# Side-chain substitutions in a nanobody designed against an ArsR family regulator

The target is an ArsR family transcriptional regulator from Thermoprotei.

Target sequence: MRATWRSLPLHVVILELVEMKGGSLTDRELYESVRAVYDISYTEMLKALMKLELQGKLKVSTAKEGTLIVELLQNK

Starting nanobody, numbered sequentially rather than by an antibody scheme: EVQLLESGGGLVQPGGSLRLSCAASGRTSGIEAMAWFRQAPGKERELVSEIQSDGSTGYADSVKGRFTISRDNSKNTLYLQMNSLKPEDTAVYYCNAITYPWNGLYDYWGQGTLVTVSS

Modelled complex:
Amino acid sequence: MRATWRSLPLHVVILELVEMKGGSLTDRELYESVRAVYDISYTEMLKALMKLELQGKLKVSTAKEGTLIVELLQNK
Amino acid sequence: EVQLLESGGGLVQPGGSLRLSCAASGRTSGIEAMAWFRQAPGKERELVSEIQSDGSTGYADSVKGRFTISRDNSKNTLYLQMNSLKPEDTAVYYCNAITYPWNGLYDYWGQGTLVTVSS
């Protein structure tokens, strides 16, 4: 857990985590990383991903067997 | 589109039990997670329990050991078994489903079912 991240909004931290992983990771890898910062549920993380996808900040796609890939979009 | 209908709420004494049901209909394929949320008067809606598509479950600390979430795939129904109920469990309980059709994540909510725990 990074010391300064607890004070940041959830959506900012999600975007930073995806960027730190090279712009792409699975939903389960992301959840593991997010839980190091926040005590949130998988459902709450999915809702945050939904909002970020609607804002054009990231893309969620299906990999296999219920695994989602979360990718950072290069939008400003 | 997914429609969710909760049932099973009611008035119960402290220490009692209730079982909530949430019947899902419509395009139920692709559900990534289902959950129970609750909202007490004057408070924000909070997560109570969740079940992921792989069957993994999670619970709020305030309900661990007392509540059990489950899903019956043959009936497309989500359940919440609530034991050892306390007055602080009084709330409207909402069923929530998050789906991933190929074009994005979507969430759906039921209308809610009232649980009142009072002597």
């Amino acid at each position: 857990m990074r010391a300064t991240w607890r004070s940041l909004p959830l959506h900012v931290v999600i975007l930073e985590l995806v960027e730190m992983k090279g712009g792409s990771l699975t939903d389960r890898e992301l959840y593991e990383s997010v839980r190091a910062v926040y005590d949130i549920s998988y459902t709450e993380m999915l809702k945050a991903l939904m909002k970020l996808e609607l804002q054009g900040k990231l893309k969620v796609s299906t990999a296999k067997e219920g695994t989602l890939i979360v990718e950072l979009l290069q939008n400003k | 589109e997914v429609q969710l209908l909760e049932s099973g709420g009611g008035l119960v004494q402290p220490g009692g039990s209730l079982r909530l049901s949430c019947a899902a209909s419509g395009r139920t394929s692709g559900i990534e997670a289902m959950a129970w949320f609750r909202q007490a008067p004057g408070k924000e809606r909070e997560l109570v329990s969740e079940i992921q598509s792989d069957g993994s479950t999670g619970y709020a600390d305030s309900v661990k050991g007392r509540f059990t979430i489950s899903r019956d795939n043959s009936k497309n129904t989500l359940y919440l078994q609530m034991n050892s109920l306390k007055p602080e469990d009084t709330a409207v309980y909402y069923c929530n489903a998050i789906t991933y059709p190929w074009n994005g994540l979507y969430d759906y909510w039921g209308q809610g079912t009232l649980v009142t725990v009072s002597s």

All structures and effects described here are computed predictions, and no binding has been measured.

## 1. Glu32Val and Asn96Gln

In the nanobody, Glu32 of CDR1 rests against target Leu68, and Asn96 of CDR3 hydrogen-bonds to target Lys47. Replacing both is predicted to be deleterious, so the starting design remains the parent sequence. The mutant has no reliable binding geometry from which to read a cause.

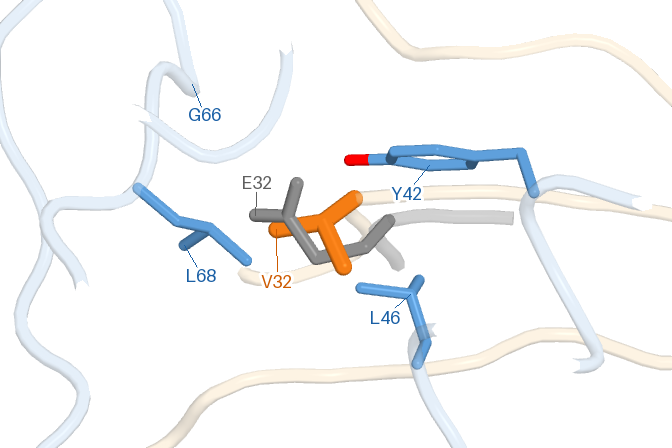
Glu32Val, with the old side chain in gray, the new one in orange, and target Tyr42, Leu46, Gly66 and Leu68 in blue. Throughout, dashed lines are the polar contacts of just the one model drawn; the description keeps to bonds found in a majority of the models.

## 2. Glu50Ser and Leu105Val

Glu50 in CDR2 hydrogen-bonds to the backbone of target Tyr42 and Thr43 and to the Thr43 side chain. Leu105 in CDR3 touches target Leu49, Met50 and Val60. The calculation disfavors the mutant and cannot place it with confidence. Either shorter side chain may fail to reach its partners.

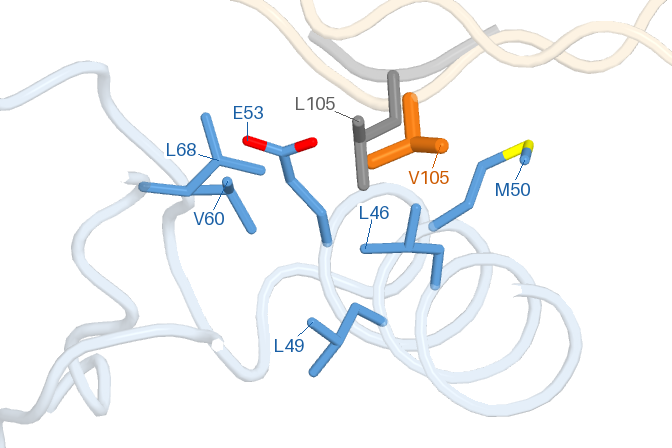
Leu105Val, overlaid on the parent pose, near target Leu49, Met50 and Val60.

## 3. Tyr100Ser and Asp107Trp

In CDR3, Tyr100 lies across target Val60, Ser61, Thr62 and Leu68 and hydrogen-bonds to the Val60 backbone. Asp107 forms a salt bridge with target Lys47 and touches Met50. These substitutions are predicted to be deleterious. No dependable complex emerges, plausibly because a broad aromatic contact and a charge pair are removed together.

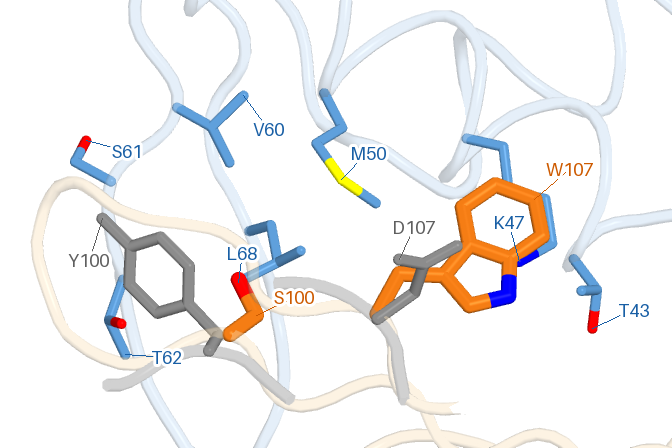
Tyr100Ser and Asp107Trp, overlaid on the parent pose, near target Lys47, Met50, Val60 and Thr62.

## 4. Glu50Leu and Leu105His

Leucine replaces the carboxylate that bonds to target Tyr42 and Thr43, while histidine replaces the leucine against target Leu49, Met50 and Val60. The mutant is disfavored by the calculation, and its placement is uncertain. Both sites may be mismatched: a leucine side chain cannot accept hydrogen bonds, and histidine brings polarity to a nonpolar patch.

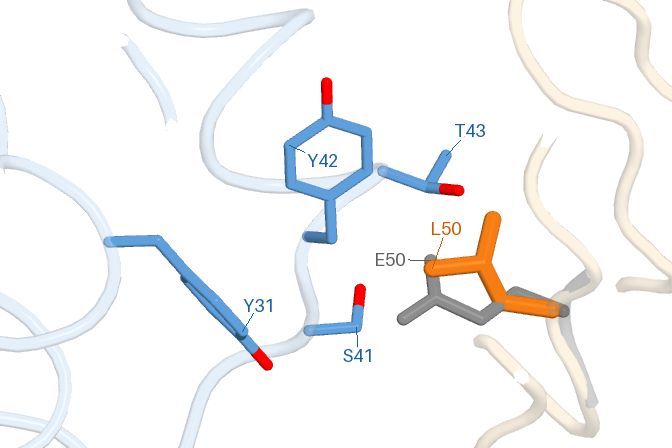
Glu50Leu, overlaid on the parent pose, near target Ser41, Tyr42 and Thr43.

## 5. Ile98Leu and Asp107Ser

Ile98 in CDR3 sits against Thr43, Leu46 and Lys47 of a target helix, and Asp107 pairs with that lysine. The predicted effect is deleterious. Without a trustworthy complex, the lost charge and the altered branching both remain possible causes.

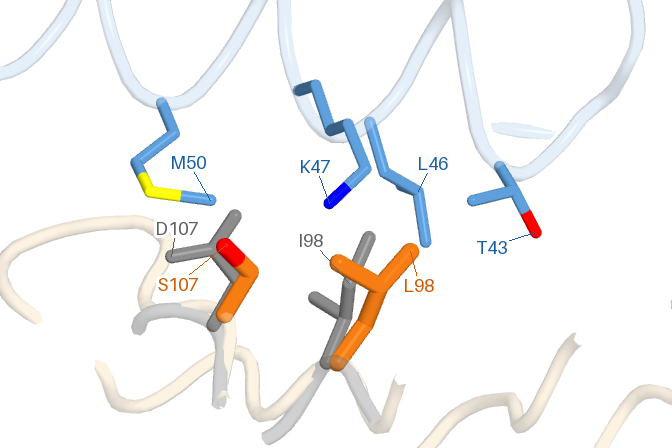
Ile98Leu and Asp107Ser, overlaid on the parent pose, near target Thr43, Leu46, Lys47 and Met50.

## 6. Glu32Met and Ser56Arg

Nanobody Glu32 touches target Leu68, while Ser56 in CDR2 has no consistent partner. The calculation strongly favors this mutant, which becomes the parent sequence.

Met32 contacts target Gly66 as well as Leu68, and Arg56 lies near the like charge of target Arg28. A flexible, uncharged chain probably suits the Leu68 surface better than a carboxylate, although the effects of the two substitutions cannot be separated.

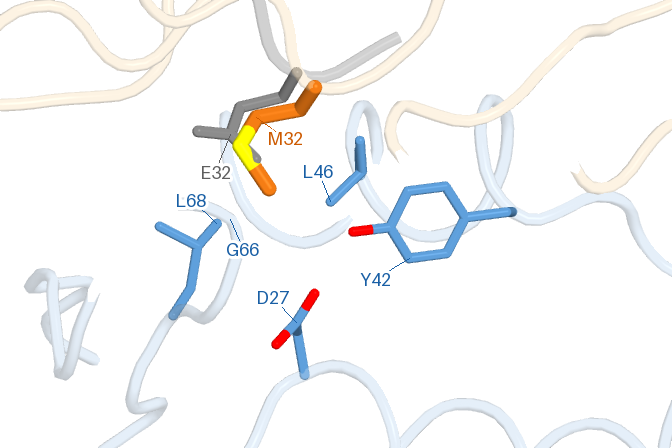
Glu32Met beside target Tyr42, Gly66 and Leu68.

## 7. Ala33Thr, Ser53Leu and Tyr106Leu

Ala33 in CDR1 touches target Tyr42. Ser53 in CDR2 grazes target Arg28 and Gly66, and Tyr106 in CDR3 grazes target Met50. The combination is predicted to be strongly deleterious.

Thr33 adds contact with target Leu46, and Leu106 settles against Met50. Elsewhere, nanobody Gln52 loses its hydrogen bond to target Arg28, and nanobody Phe37 and Asn96 lose their contacts with target Lys47. The added packing may come at the expense of the surrounding fit.

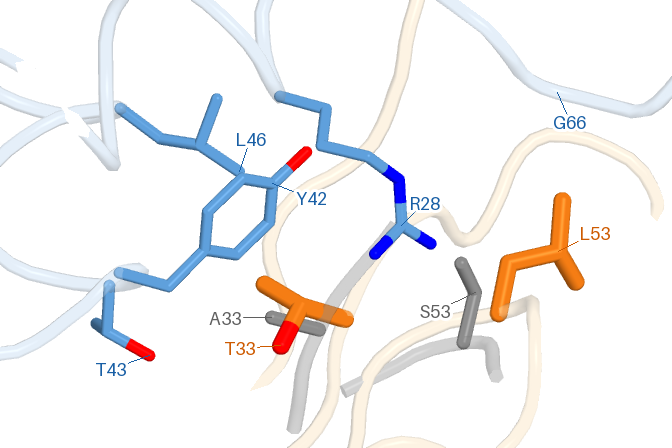
Ala33Thr and Ser53Leu with target Arg28, Tyr42, Leu46 and Gly66.

## 8. Ala33Val and Thr99Ala

Ala33 rests on target Tyr42, whereas Thr99 in CDR3 makes no lasting target contact. This pair is predicted to be beneficial and enters the parent sequence.

Val33 reaches both target Tyr42 and Thr43, and Ala99 remains unengaged. A small increase in nonpolar bulk may fill space against the helix, though an indirect effect of Ala99 on its loop is also possible.

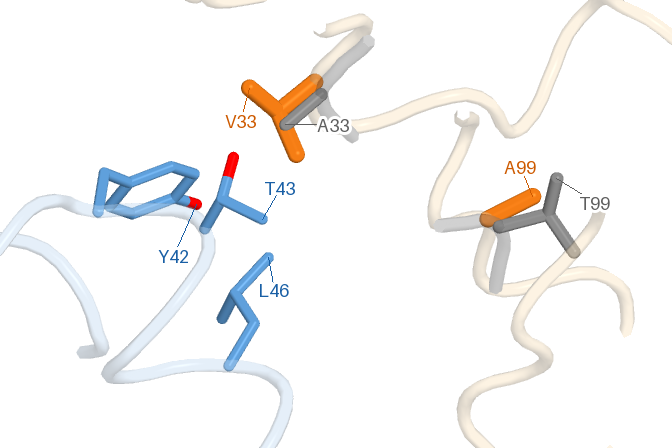
Ala33Val and Thr99Ala with target Tyr42, Thr43 and Leu46.

## 9. Ile98Pro and Tyr100Asn

Ile98 covers target Thr43, Leu46 and Lys47, and Tyr100 covers the target strands at Val60 to Thr62 and Leu68. The mutant is strongly disfavored by the calculation.

Pro98 retains only Thr43, and Asn100 merely brushes Leu46 and Leu68. The nanobody shifts, gaining other contacts but pulling its Met32 off target Leu68 and its Val33 and Phe37 off target Thr43. The two original side chains probably help set its orientation.

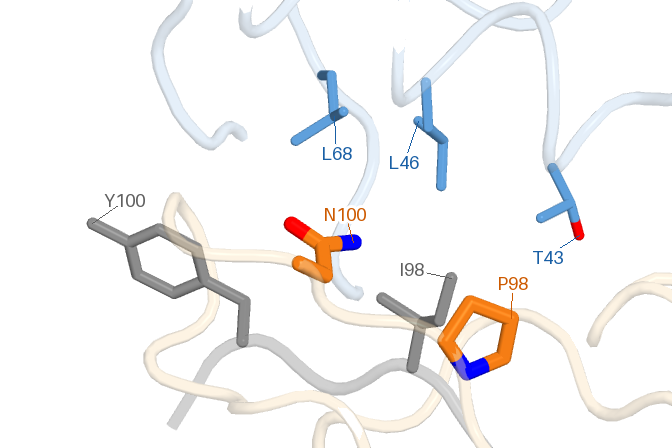
Ile98Pro and Tyr100Asn near target Thr43, Leu46 and Leu68, with the parent overlaid on the new pose.

## 10. Ser53Tyr and Asn96Ile

Ser53 lightly contacts target Gly66, and Asn96 hydrogen-bonds to target Lys47. The change is predicted to be roughly neutral, and the parent sequence is kept.

Tyr53 lies against target Glu65 and Gly66 and hydrogen-bonds to Glu65. Ile96 has no steady partner, and nanobody Ile98 loses contact with target Lys47. Gains and losses may cancel, or both may be minor.

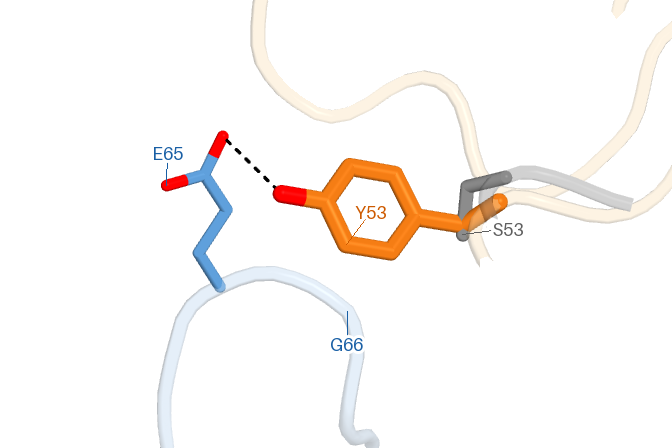
Ser53Tyr beside target Glu65 and Gly66.

## 11. Leu105Ile, Tyr106Arg and Asp107Arg

Leu105 now touches target Met50, Val60 and Leu68, Tyr106 skims Met50, and Asp107 pairs with target Lys47. The calculation strongly disfavors the mutant and yields no reliable complex. Repulsion is a plausible cause, since arginines are introduced where an acid faced the lysine.

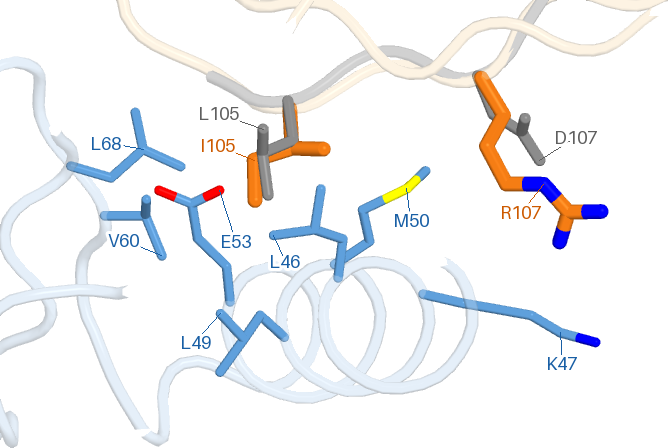
Leu105Ile and Asp107Arg with target Lys47, Met50, Val60 and Leu68.

## 12. Val33Tyr and Tyr106Phe

Val33 fits against target Tyr42 and Thr43, while Tyr106 has only marginal contact with target Met50. A strongly deleterious effect is predicted, with no well-defined binding mode. An aromatic ring may be too large for position 33, although the loss of the hydroxyl at 106 is not tested separately.

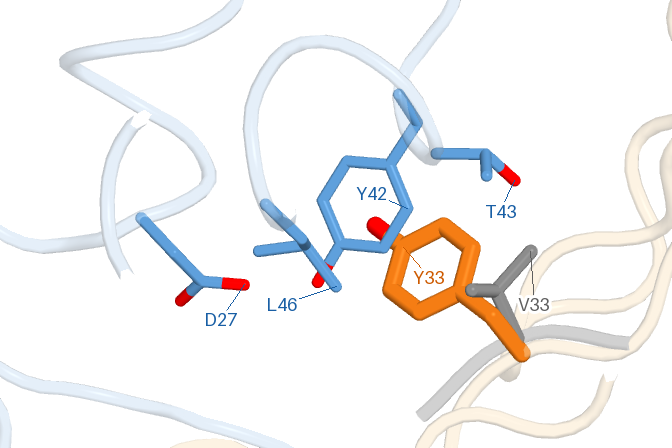
Val33Tyr, overlaid on the parent pose, near target Tyr42, Thr43 and Leu46.

## 13. Glu50Asp, Asn96Asp and Ile98Arg

Glu50 bonds to target Tyr42 and Thr43, Asn96 bonds to target Lys47, and Ile98 lies along the same helix. The mutant is predicted to be strongly deleterious and cannot be positioned reliably. Asp50 may be too short to reach the backbone, and Arg98 would bring positive charge close to target Lys47.

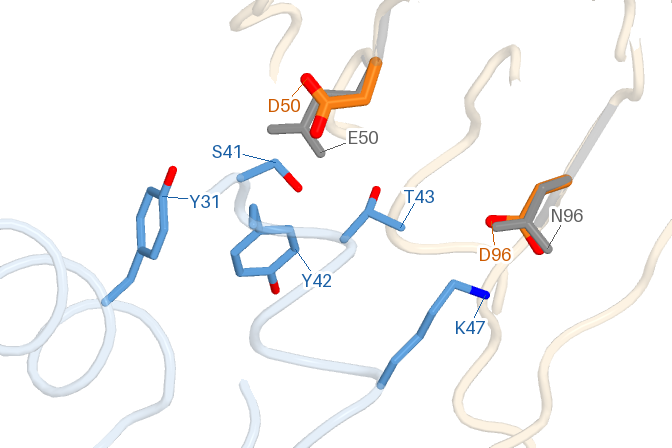
Glu50Asp and Asn96Asp, overlaid on the parent pose, near target Tyr42, Thr43 and Lys47.

## 14. Met32Arg, Arg56Lys and Tyr100Asn

Met32 touches target Gly66 and Leu68, Arg56 is near target Arg28, and Tyr100 spans the target strands. This combination is disfavored by the calculation.

Arg32 keeps Leu68 and hydrogen-bonds to the Gly66 backbone, while Lys56 finds no steady partner. Asn100 bonds to target Thr62 and touches Leu68, and nanobody Gly104 gains a backbone hydrogen bond with target Val60. These new bonds may not repay the loss of the tyrosine ring.

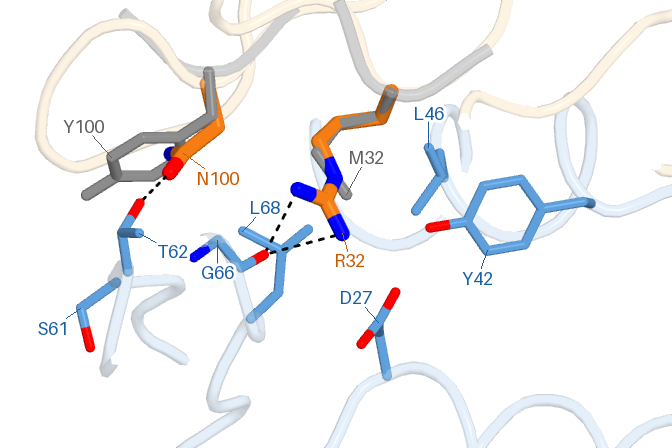
Met32Arg and Tyr100Asn with target Thr62, Gly66 and Leu68.

## 15. Val33Thr and Leu105Met

Val33 contacts target Tyr42 and Thr43, and Leu105 contacts target Met50, Val60 and Leu68. The pair is predicted to be deleterious.

Thr33 keeps both partners and adds a hydrogen bond to Thr43, while Met105 touches target Leu46, Leu49, Met50 and Val60. These contacts do not explain the result. Burying a hydroxyl or immobilizing a flexible chain may carry a cost.

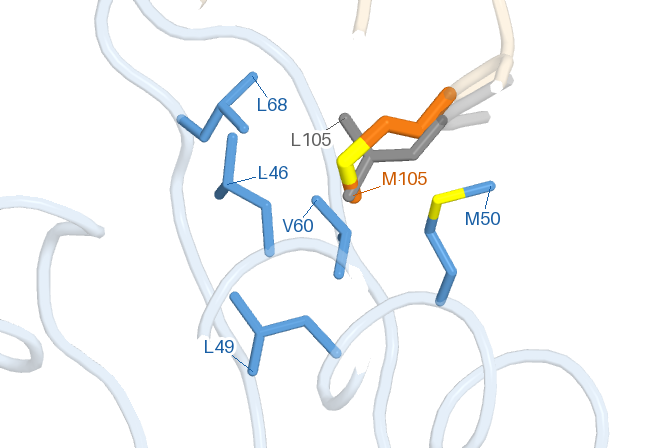
Leu105Met among target Leu46, Leu49, Met50, Val60 and Leu68.

## 16. Asn96Thr, Tyr100Gly and Asp107Leu

Asn96 and Asp107 both engage target Lys47, and Tyr100 covers target Val60 to Thr62 and Leu68. The calculation strongly disfavors their replacement.

Thr96 has no regular contact, Gly100 offers only a backbone hydrogen bond to target Thr62, and Leu107 keeps target Met50 without the salt bridge. As in mutant 3, losing both the ring and the acid is the likely cause.

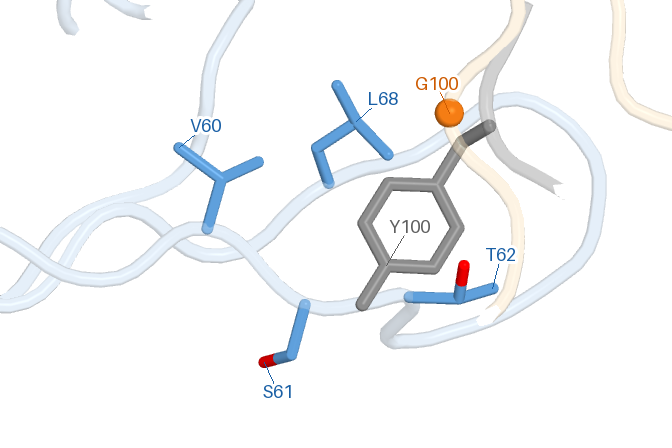
Tyr100Gly beside target Val60, Ser61, Thr62 and Leu68.

## 17. Asp54Asn, Gly104Arg and Asp107Glu

Asp54 in CDR2, which initially formed a salt bridge with target Arg28, only grazes it in the parent sequence. Gly104 in CDR3 brushes target Glu53, and Asp107 pairs with target Lys47 and touches Met50. The mutant is predicted to be beneficial and becomes the parent sequence.

Glu107 keeps both interactions and also lies against Lys47, while Asn54 and Arg104 make only glancing contacts. Nanobody Arg56 leaves target Arg28 for a salt bridge with target Glu32, and Asn96 loses its bond to Lys47. Better charge pairing may explain the gain, but no single substitution can be credited.

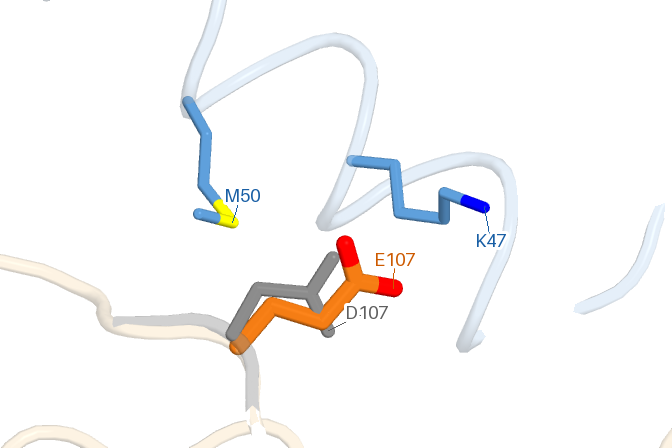
Asp107Glu beside target Lys47 and Met50.

## What the predictions favor

The best design carries Glu32Met, Ala33Val, Asp54Asn, Ser56Arg, Thr99Ala, Gly104Arg and Asp107Glu. The calculation strongly favors it over the start and models its interface with confidence.

Final sequence: EVQLLESGGGLVQPGGSLRLSCAASGRTSGIMVMAWFRQAPGKERELVSEIQSNGRTGYADSVKGRFTISRDNSKNTLYLQMNSLKPEDTAVYYCNAIAYPWNRLYEYWGQGTLVTVSS

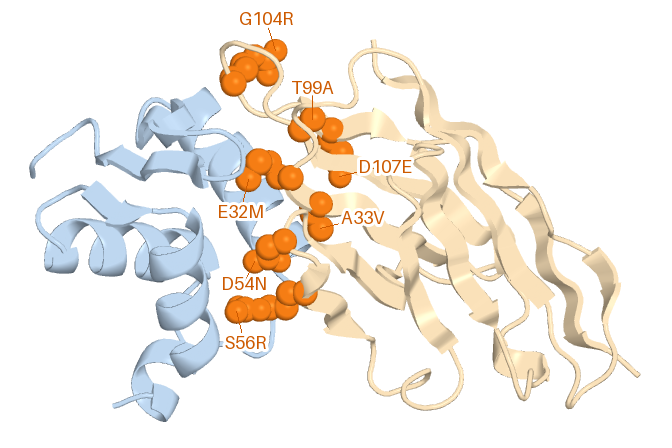
The final complex, with the target in pale blue, the nanobody in pale orange and the substituted side chains as orange spheres.

Because substitutions are always combined, preferences at single positions are inferences. Against the target helix from Tyr42 to Met50, the predictions favor a small nonpolar residue at nanobody position 33, isoleucine at 98 and leucine at 105. Against the target strands bearing Val60 and Leu68, they favor tyrosine at 100 and methionine at 32. Two nanobody acids complete the interface: Glu50 reaches the backbone of target Tyr42 and Thr43, and aspartate or glutamate at 107 pairs with target Lys47. The hydrogen bond from nanobody Asn96 appears dispensable.

The predictions argue against shortening Glu50 or removing its charge, placing a large ring at 33, trimming Tyr100, and replacing the acid at 107 with a neutral or positive residue. Extra contacts do not by themselves improve a design, and every favored mutant preserves Glu50, Ile98, Tyr100, Leu105 and an acid at 107.